Side-chain replacements in a minibinder against ComGG

A lone tyrosine stands out among the leucines, glutamines and charged residues of a long helical site on ComGG, a bacterial competence protein. A 92-residue minibinder was modelled against that site, with its second and third helices forming the interface. All structures and binding effects here were computed, not measured in a laboratory.

Target sequence: MVLLLIFSLFLQFYLQKQVLTAQQLKIEKERLTAELMVSLALKKDLKTSGQLNFDCGNLTYKLLTDLSAGSTSGGQTVSNKTYCFDVRLKDGRIFQIKK

Starting binder: DEFEDAAKEAKKEAKKSKDKELASLVTSVVDDFVSYISKFKADIKKMKELVEELGEDEELKEEVKEIKKILKKLEKGYISLIKFGIIILKKA

The two are predicted to dock like this:
């Protein structure tokens, strides 16, 4: 009755703050997931562009810059490639990561 | 740990309460908080293990630390709500 109303109003007012924190946590968790997908992709021999499928989502990559072209230093080929990764998670959130 | 102790106390007080509508509301809210927190903790634990297993990149380890900080902030907020629910239940 009265105590029920007091608790309900307090919950409604205060919970709005907690919803924002929970949303922040969800987004940061998804960002880490995307970073892990990129880390796994970088362990492979990537083409100029392509797509990789994971259980948690889909990763599309494109080569942005290849600074290793036309030069071999120190007797070994040094790769200075930069990729743009577009990571689409299953809940529809998209992250763009450059590595 | 403090979050789980508060949740257990709130459910115990709800069972003692004569105001069954209030007790039901508090129990429902606590169960939702426990489910939310438990799911995030499980996910973060798996991610931490994967970060350590596949490559202990300092950037990834720092992200795990930041996620844990946000989780602690969420727990503190839920603990405050649960403790208010306990106070209200005791006054009913």
């Amino acid at each position: 009755m009265v105590l029920l109303l007091i608790f309900s109003l307090f919950l409604q007012f205060y919970l709005q703050k907690q919803v924002l924190t929970a949303q922040q946590l969800k987004i940061e968790k998804e960002r880490l997931t995307a970073e892990l997908m990129v880390s796994l992709a970088l362990k492979k021999d990537l083409k100029t562009s392509g797509q990789l499928n994971f259980d948690c989502g889909n990763l599309t990559y494109k080569l942005l810059t290849d600074l290793s072209a036309g030069s071999t230093s120190g007797g070994q080929t040094v790769s200075n490639k930069t990729y743009c990764f577009d990571v689409r998670l299953k809940d529809g959130r998209i992250f763009q990561i450059k590595k | 740990d403090e979050f789980e102790d508060a949740a257990k106390e709130a459910k115990k007080e709800a069972k003692k309460s004569k105001d069954k509508e209030l007790a039901s509301l508090v129990t429902s809210v606590v169960d939702d908080f426990v489910s939310y927190i438990s799911k995030f903790k499980a996910d973060i634990k798996k991610m931490k293990e994967l970060v350590e297993e596949l490559g202990e990149d300092e950037e990834l380890k720092e992200e795990v630390k930041e996620i844990k900080k946000i989780l602690k902030k969420l727990e503190k907020g839920y603990i405050s709500l649960i403790k208010f629910g306990i106070i209200i239940l005791k006054k009913a």

Each mutant was compared with the parent sequence, meaning the best binder up to that point.

The first mutant combined E66K and S80A in helix 3. Binder E66 had no steady partner, and S80 only grazed target Y14. This binder was predicted to engage the target more tightly than the parent sequence, and both replacements were kept. K66 formed a salt bridge with target E28, while A80 packed against Y14. Reversing a charge near a glutamate may have helped, but neither replacement was tested alone.

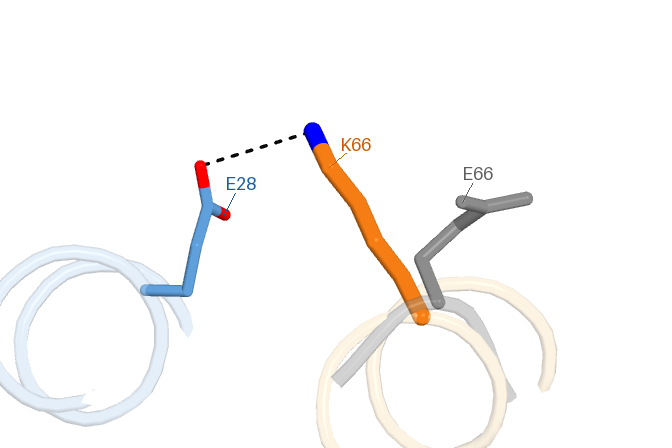
E66K beside target E28, with the old side chain gray, the new one orange and the target's residues blue. Each close-up shows one of several predicted models, with close polar atoms joined by dashes; a bond that most other predictions lack is treated as absent in the text.

Next came M47N and L50G in helix 2, with F84L in helix 3. On the target, the methionine had covered K29, L32, T33 and L36, the leucine L36, and the phenylalanine F7 and L11. Relative to the parent sequence, predicted binding was far worse. N47 still touched target L32 and hydrogen-bonded to the K29 backbone, G50 hardly reached L36, and L84 moved to F10. Stripping hydrophobic cover from target L36 plausibly contributed.

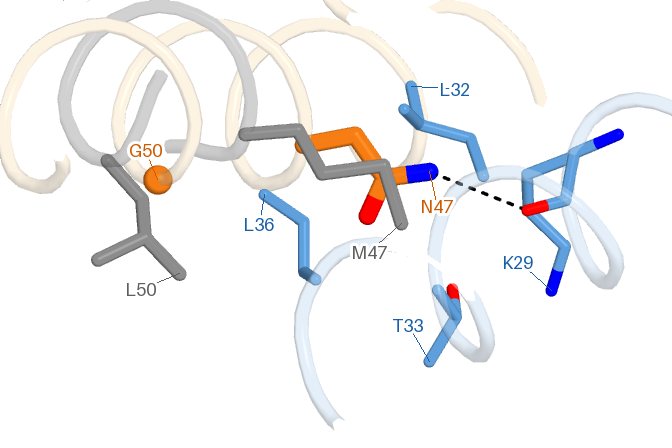
M47N and L50G with target K29, L32, T33 and L36.

L54I and K73D changed a helix 2 leucine lying against target L40 and K43, and a helix 3 lysine resting on target T21. With these built in, the binder was expected to be a looser partner. I54 met target S39 instead, and D73 only brushed target Q18. Both new side chains may have lacked the reach to maintain the old packing.

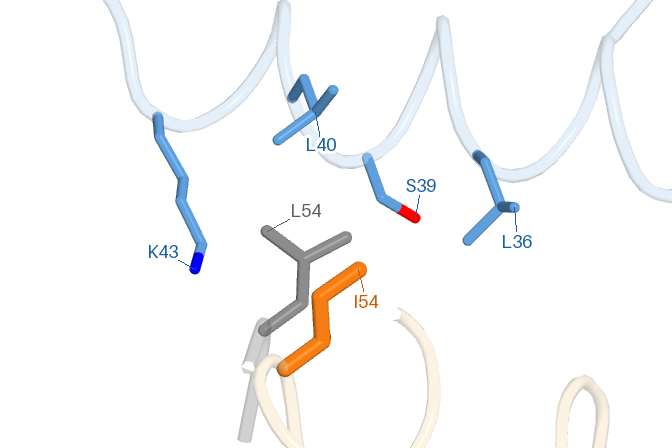
L54I with target L36, S39, L40 and K43.

I67D, G77A and Y78L all fell in helix 3. Binder I67 had packed against target E28 and L32, while G77 skimmed target Y14 and Q18, and Y78 skimmed Q18. The mutant was predicted to engage far less tightly than the parent sequence. No reliable complex emerged, so its contacts were unknown. One likely problem was an aspartate placed beside both a leucine and another acid.

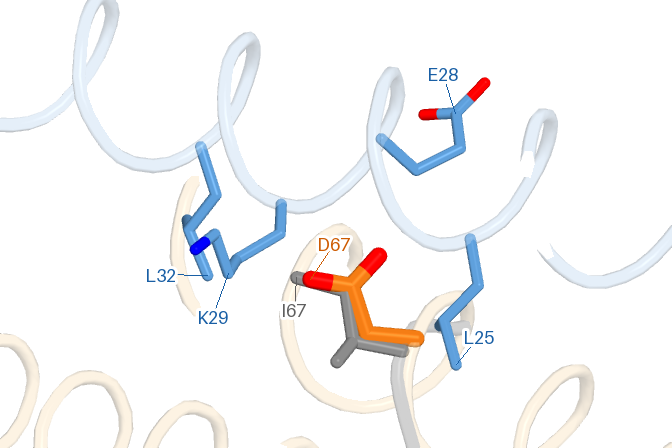
I67D with target L25, E28, K29 and L32.

D43E and L60A altered a helix 2 salt bridge to target K29 and a helix 3 contact with target E35. Compared with the parent sequence, modelled binding was about the same. E43 preserved the bridge, whereas A60 made only glancing contact with target L32, E35 and L36. Either acid apparently served at 43, and bulk at 60 seemed dispensable.

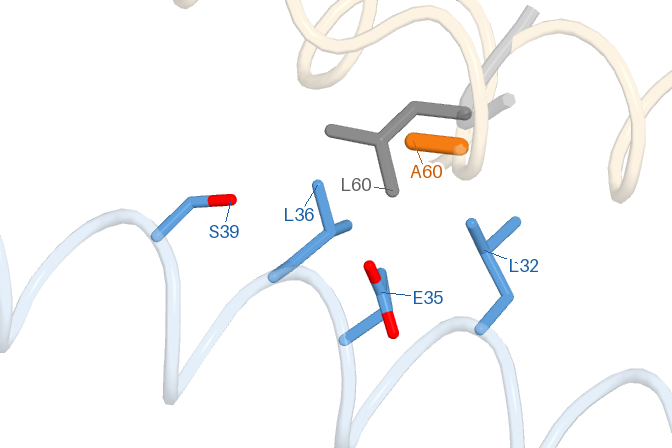
L60A with target L32, E35, L36 and S39.

Another mutant carried D32N, M47E and I67D. Binder D32, in helix 2, had no lasting contact, while M47 and I67 both lay against target L32 and its neighbours. The prediction was for a far looser partner. The binder could not be placed with confidence, perhaps because two carboxylates would have had to shed water to approach that leucine.

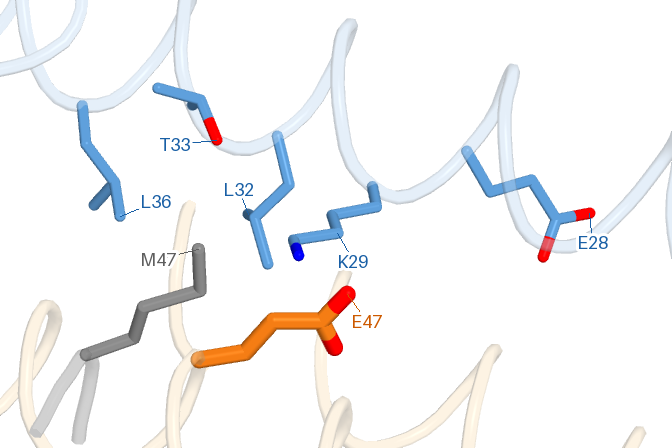
M47E with target E28, K29, L32, T33 and L36.

I70V, L81F and F84D ran along helix 3. Binder I70 had touched target Q24, L25 and E28, L81 had touched target Y14 and L15, and F84 target F7 and L11. This binder was computed to hold the target far less tightly than the parent sequence did. Its placement was uncertain. A charge facing the greasy patch at target F7 was a reasonable suspect, though the other replacements could also have mattered.

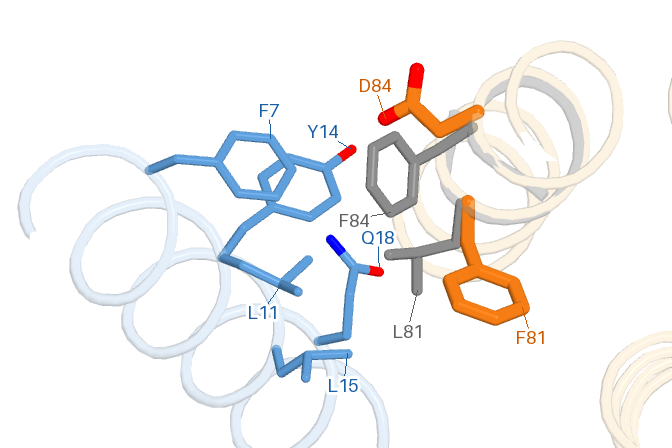
L81F and F84D, laid onto the parent's pose, with target F7, L11, Y14, L15 and Q18.

I70N and G77T replaced that same isoleucine over target L25 and the glycine near target Y14 and Q18. Against the parent sequence, predicted binding was far worse, and no dependable structure resulted. Asparagine may have sacrificed nonpolar packing, and threonine may have crowded a spot where the helices ran close together.

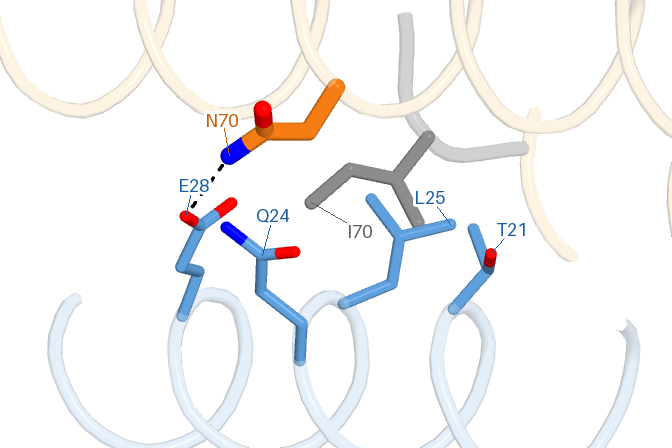
I70N with target T21, Q24, L25 and E28.

L60V and L81V shortened two binder leucines, the first on target E35 and the second on target Y14 and L15. The target was expected to find this an essentially unchanged partner. V60 settled against target L36, and V81 against target F10 and Y14. Both valines found hydrophobic neighbours, which probably offset their smaller size.

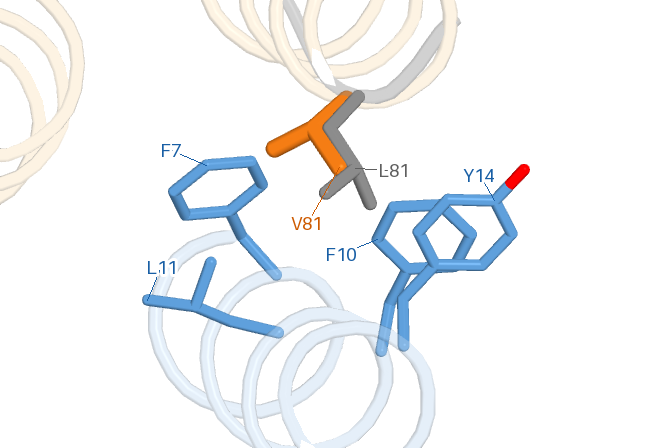
L81V with target F7, F10, L11 and Y14, the old binder laid onto the new pose.

F40N came with A80S, a return to the starting serine. Binder F40, in helix 2, had lain across target L25, K26 and K29, and A80 against target Y14. The binder bearing both was predicted to engage more tightly and became the parent sequence, retaining K66. N40 still packed against target L25 and hydrogen-bonded to K29, while S80 both packed against and hydrogen-bonded to target Y14. Polar groups plausibly suited the lysine amine and tyrosine hydroxyl, though the credit could not be divided.

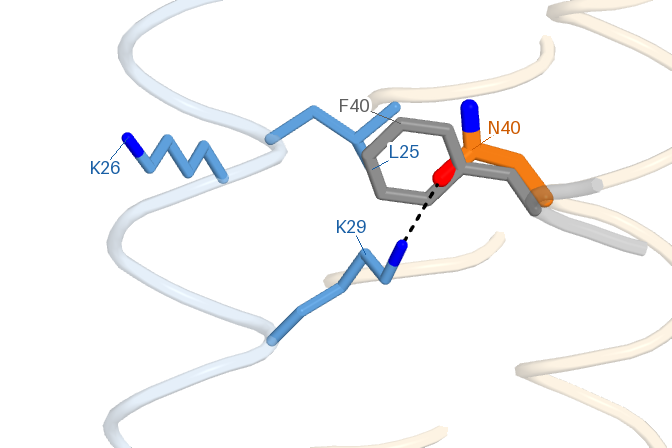
F40N with target L25, K26 and K29.

M47Y and G77I enlarged the methionine, by then on target K29 and L32, and the glycine beside target Y14 and Q18. Relative to the new parent sequence, computed binding was far worse. Y47 added target L36 and a hydrogen bond to T33, but the binder shifted, putting I77 against target Q24, L25 and E28 and breaking binder K66's salt bridge. The displacement suggested that at least one larger side chain did not fit the original arrangement.

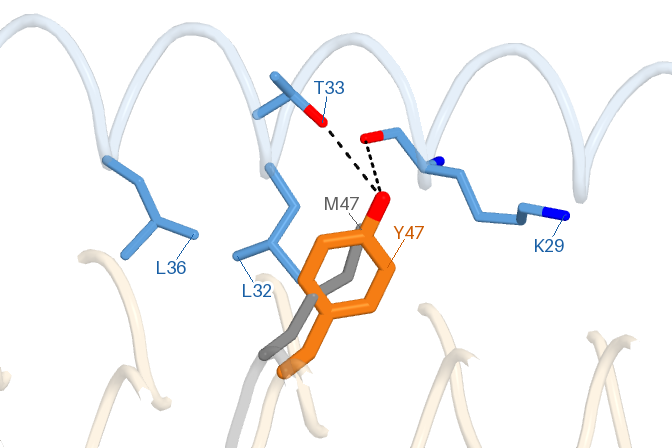
M47Y with target K29, L32, T33 and L36.

L60I and K73S changed the residues touching target E35 and T21, respectively. Engineering them in left the predicted grip about unchanged. I60 kept its contact, while S73 barely reached T21. The long lysine therefore seemed unnecessary, at least when its substitute was neutral.

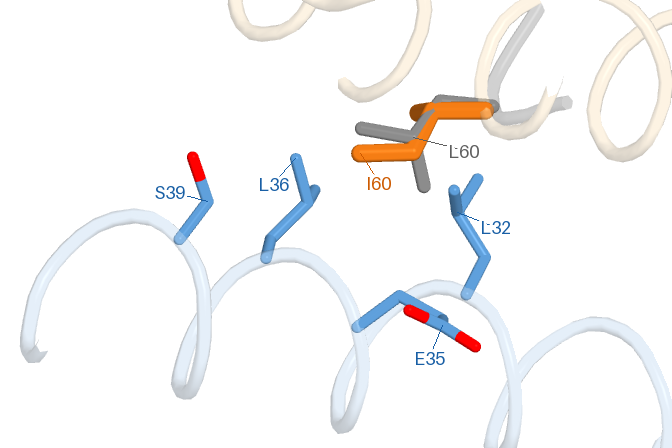
L60I with target L32, E35, L36 and S39.

N40D and A42S both sat in helix 2, where N40 had contacted target L25 and K29 and A42 had no regular partner. Modelled binding roughly matched that of the parent sequence. D40 stayed on target L25 and made a salt bridge to K29, and S42 remained uninvolved. A full charge apparently offered little beyond the neutral hydrogen bond.

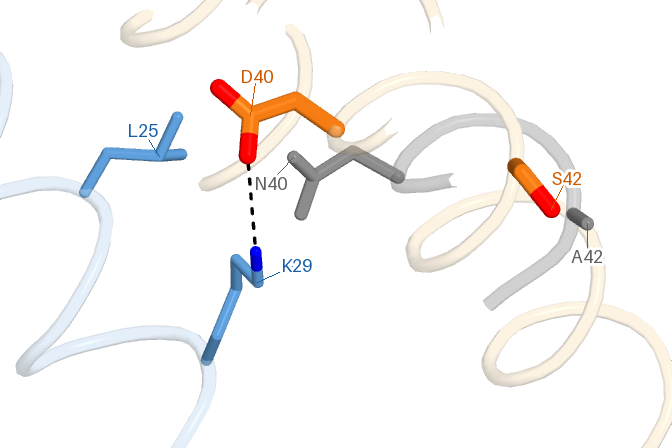
N40D and A42S with target L25 and K29.

V64I, K73S and S80A followed in helix 3. Binder V64 had grazed target L32, K73 had rested on target T21, and S80 had hydrogen-bonded to target Y14. Expected binding was about the same as the parent's. Each new side chain touched its partner only lightly, suggesting that the serine's hydrogen bond was not essential.

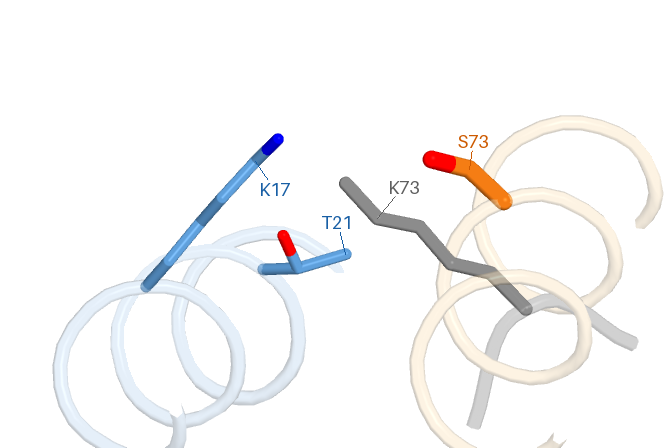
K73S with target K17 and T21.

Y36Q and K66E replaced a helix 2 tyrosine that brushed target A22 and L25, and the lysine paired with target E28. The target was predicted to find this an equally tight partner, or nearly so. Neither new residue made a steady contact, so the salt bridge seemed to matter little in this background.

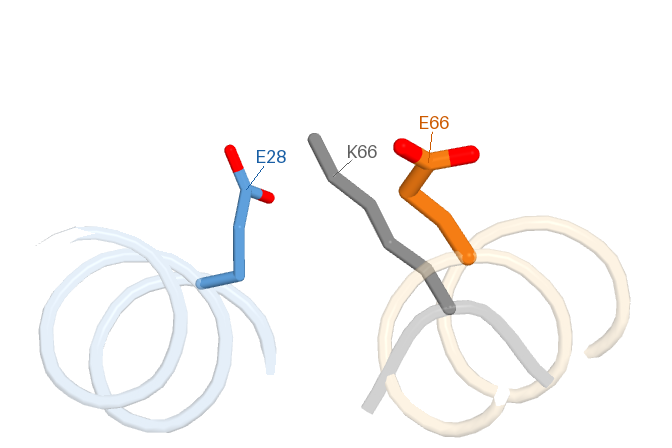
K66E with target E28.

E63L, Y78F and I88L were all in helix 3. Binder E63 had packed against target L32 close to the like-charged E28, Y78 had skimmed target Q18, and I88 had no stable contact. This binder was predicted to engage more tightly than the parent sequence, and all three replacements were kept. L63 packed against target R31 and L32, F78 rested on target Q18, and L88 stayed free. Binder Y36 and L74 also gained packing on target L25. Trading charge repulsion for nonpolar contact was a plausible explanation, though E63L was not isolated.

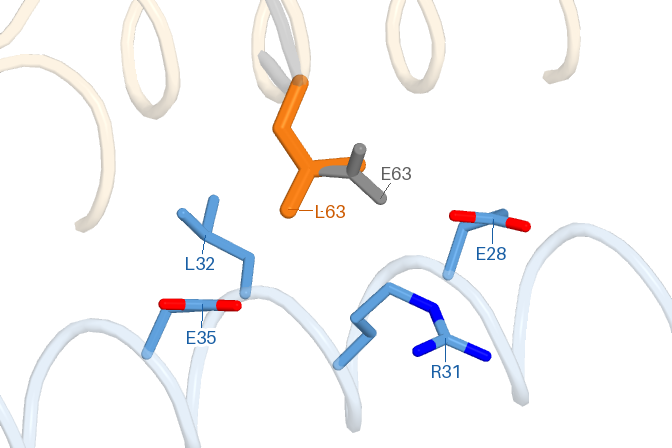
E63L with target E28, R31, L32 and E35.

That mutant was the best overall, with far better predicted binding than the start. It carried F40N, E63L, E66K, Y78F and I88L.

Final binder: DEFEDAAKEAKKEAKKSKDKELASLVTSVVDDFVSYISKNKADIKKMKELVEELGEDEELKELVKKIKKILKKLEKGFISLIKFGIILLKKA

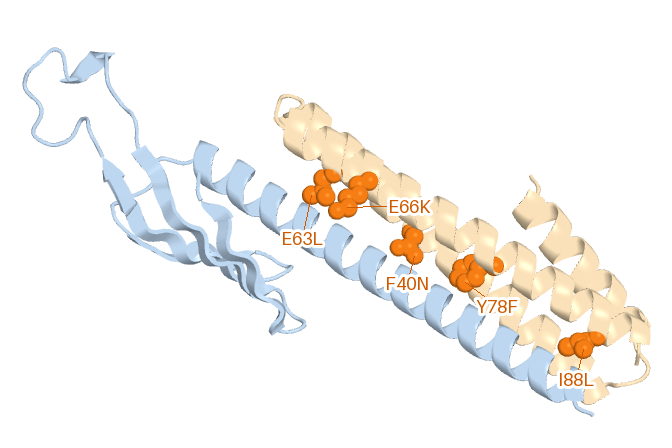
The final complex, with the target pale blue, the binder pale orange and side chains that differ from the start as orange spheres.

For this target, the predictions favored a hydrophobic seam, with binder M47, L63 and I67 around target L32, and binder I70, L71 and L74 around target L25. At one end, binder L50 and L54 covered target L36 and L40. At the other, binder L81 and F84 covered target Y14, L15 and F7. Target K29 was well matched by asparagine or aspartate at binder position 40 and either acid at 43. Binder position 60 accepted several aliphatic residues, 80 took serine or alanine, and the lysines at 66 and 73 appeared optional.

The predictions disfavored mutants with acids at binder positions 47, 67, 73 or 84, asparagine at 47 or 70, tyrosine at 47, glycine at 50, isoleucine at 54, or any tested substitute for G77. Those replacements all came in combinations, so individual blame remained an inference. The favored pattern was a continuous nonpolar seam, with glycine where the helices passed closely and polar partners beside target K29.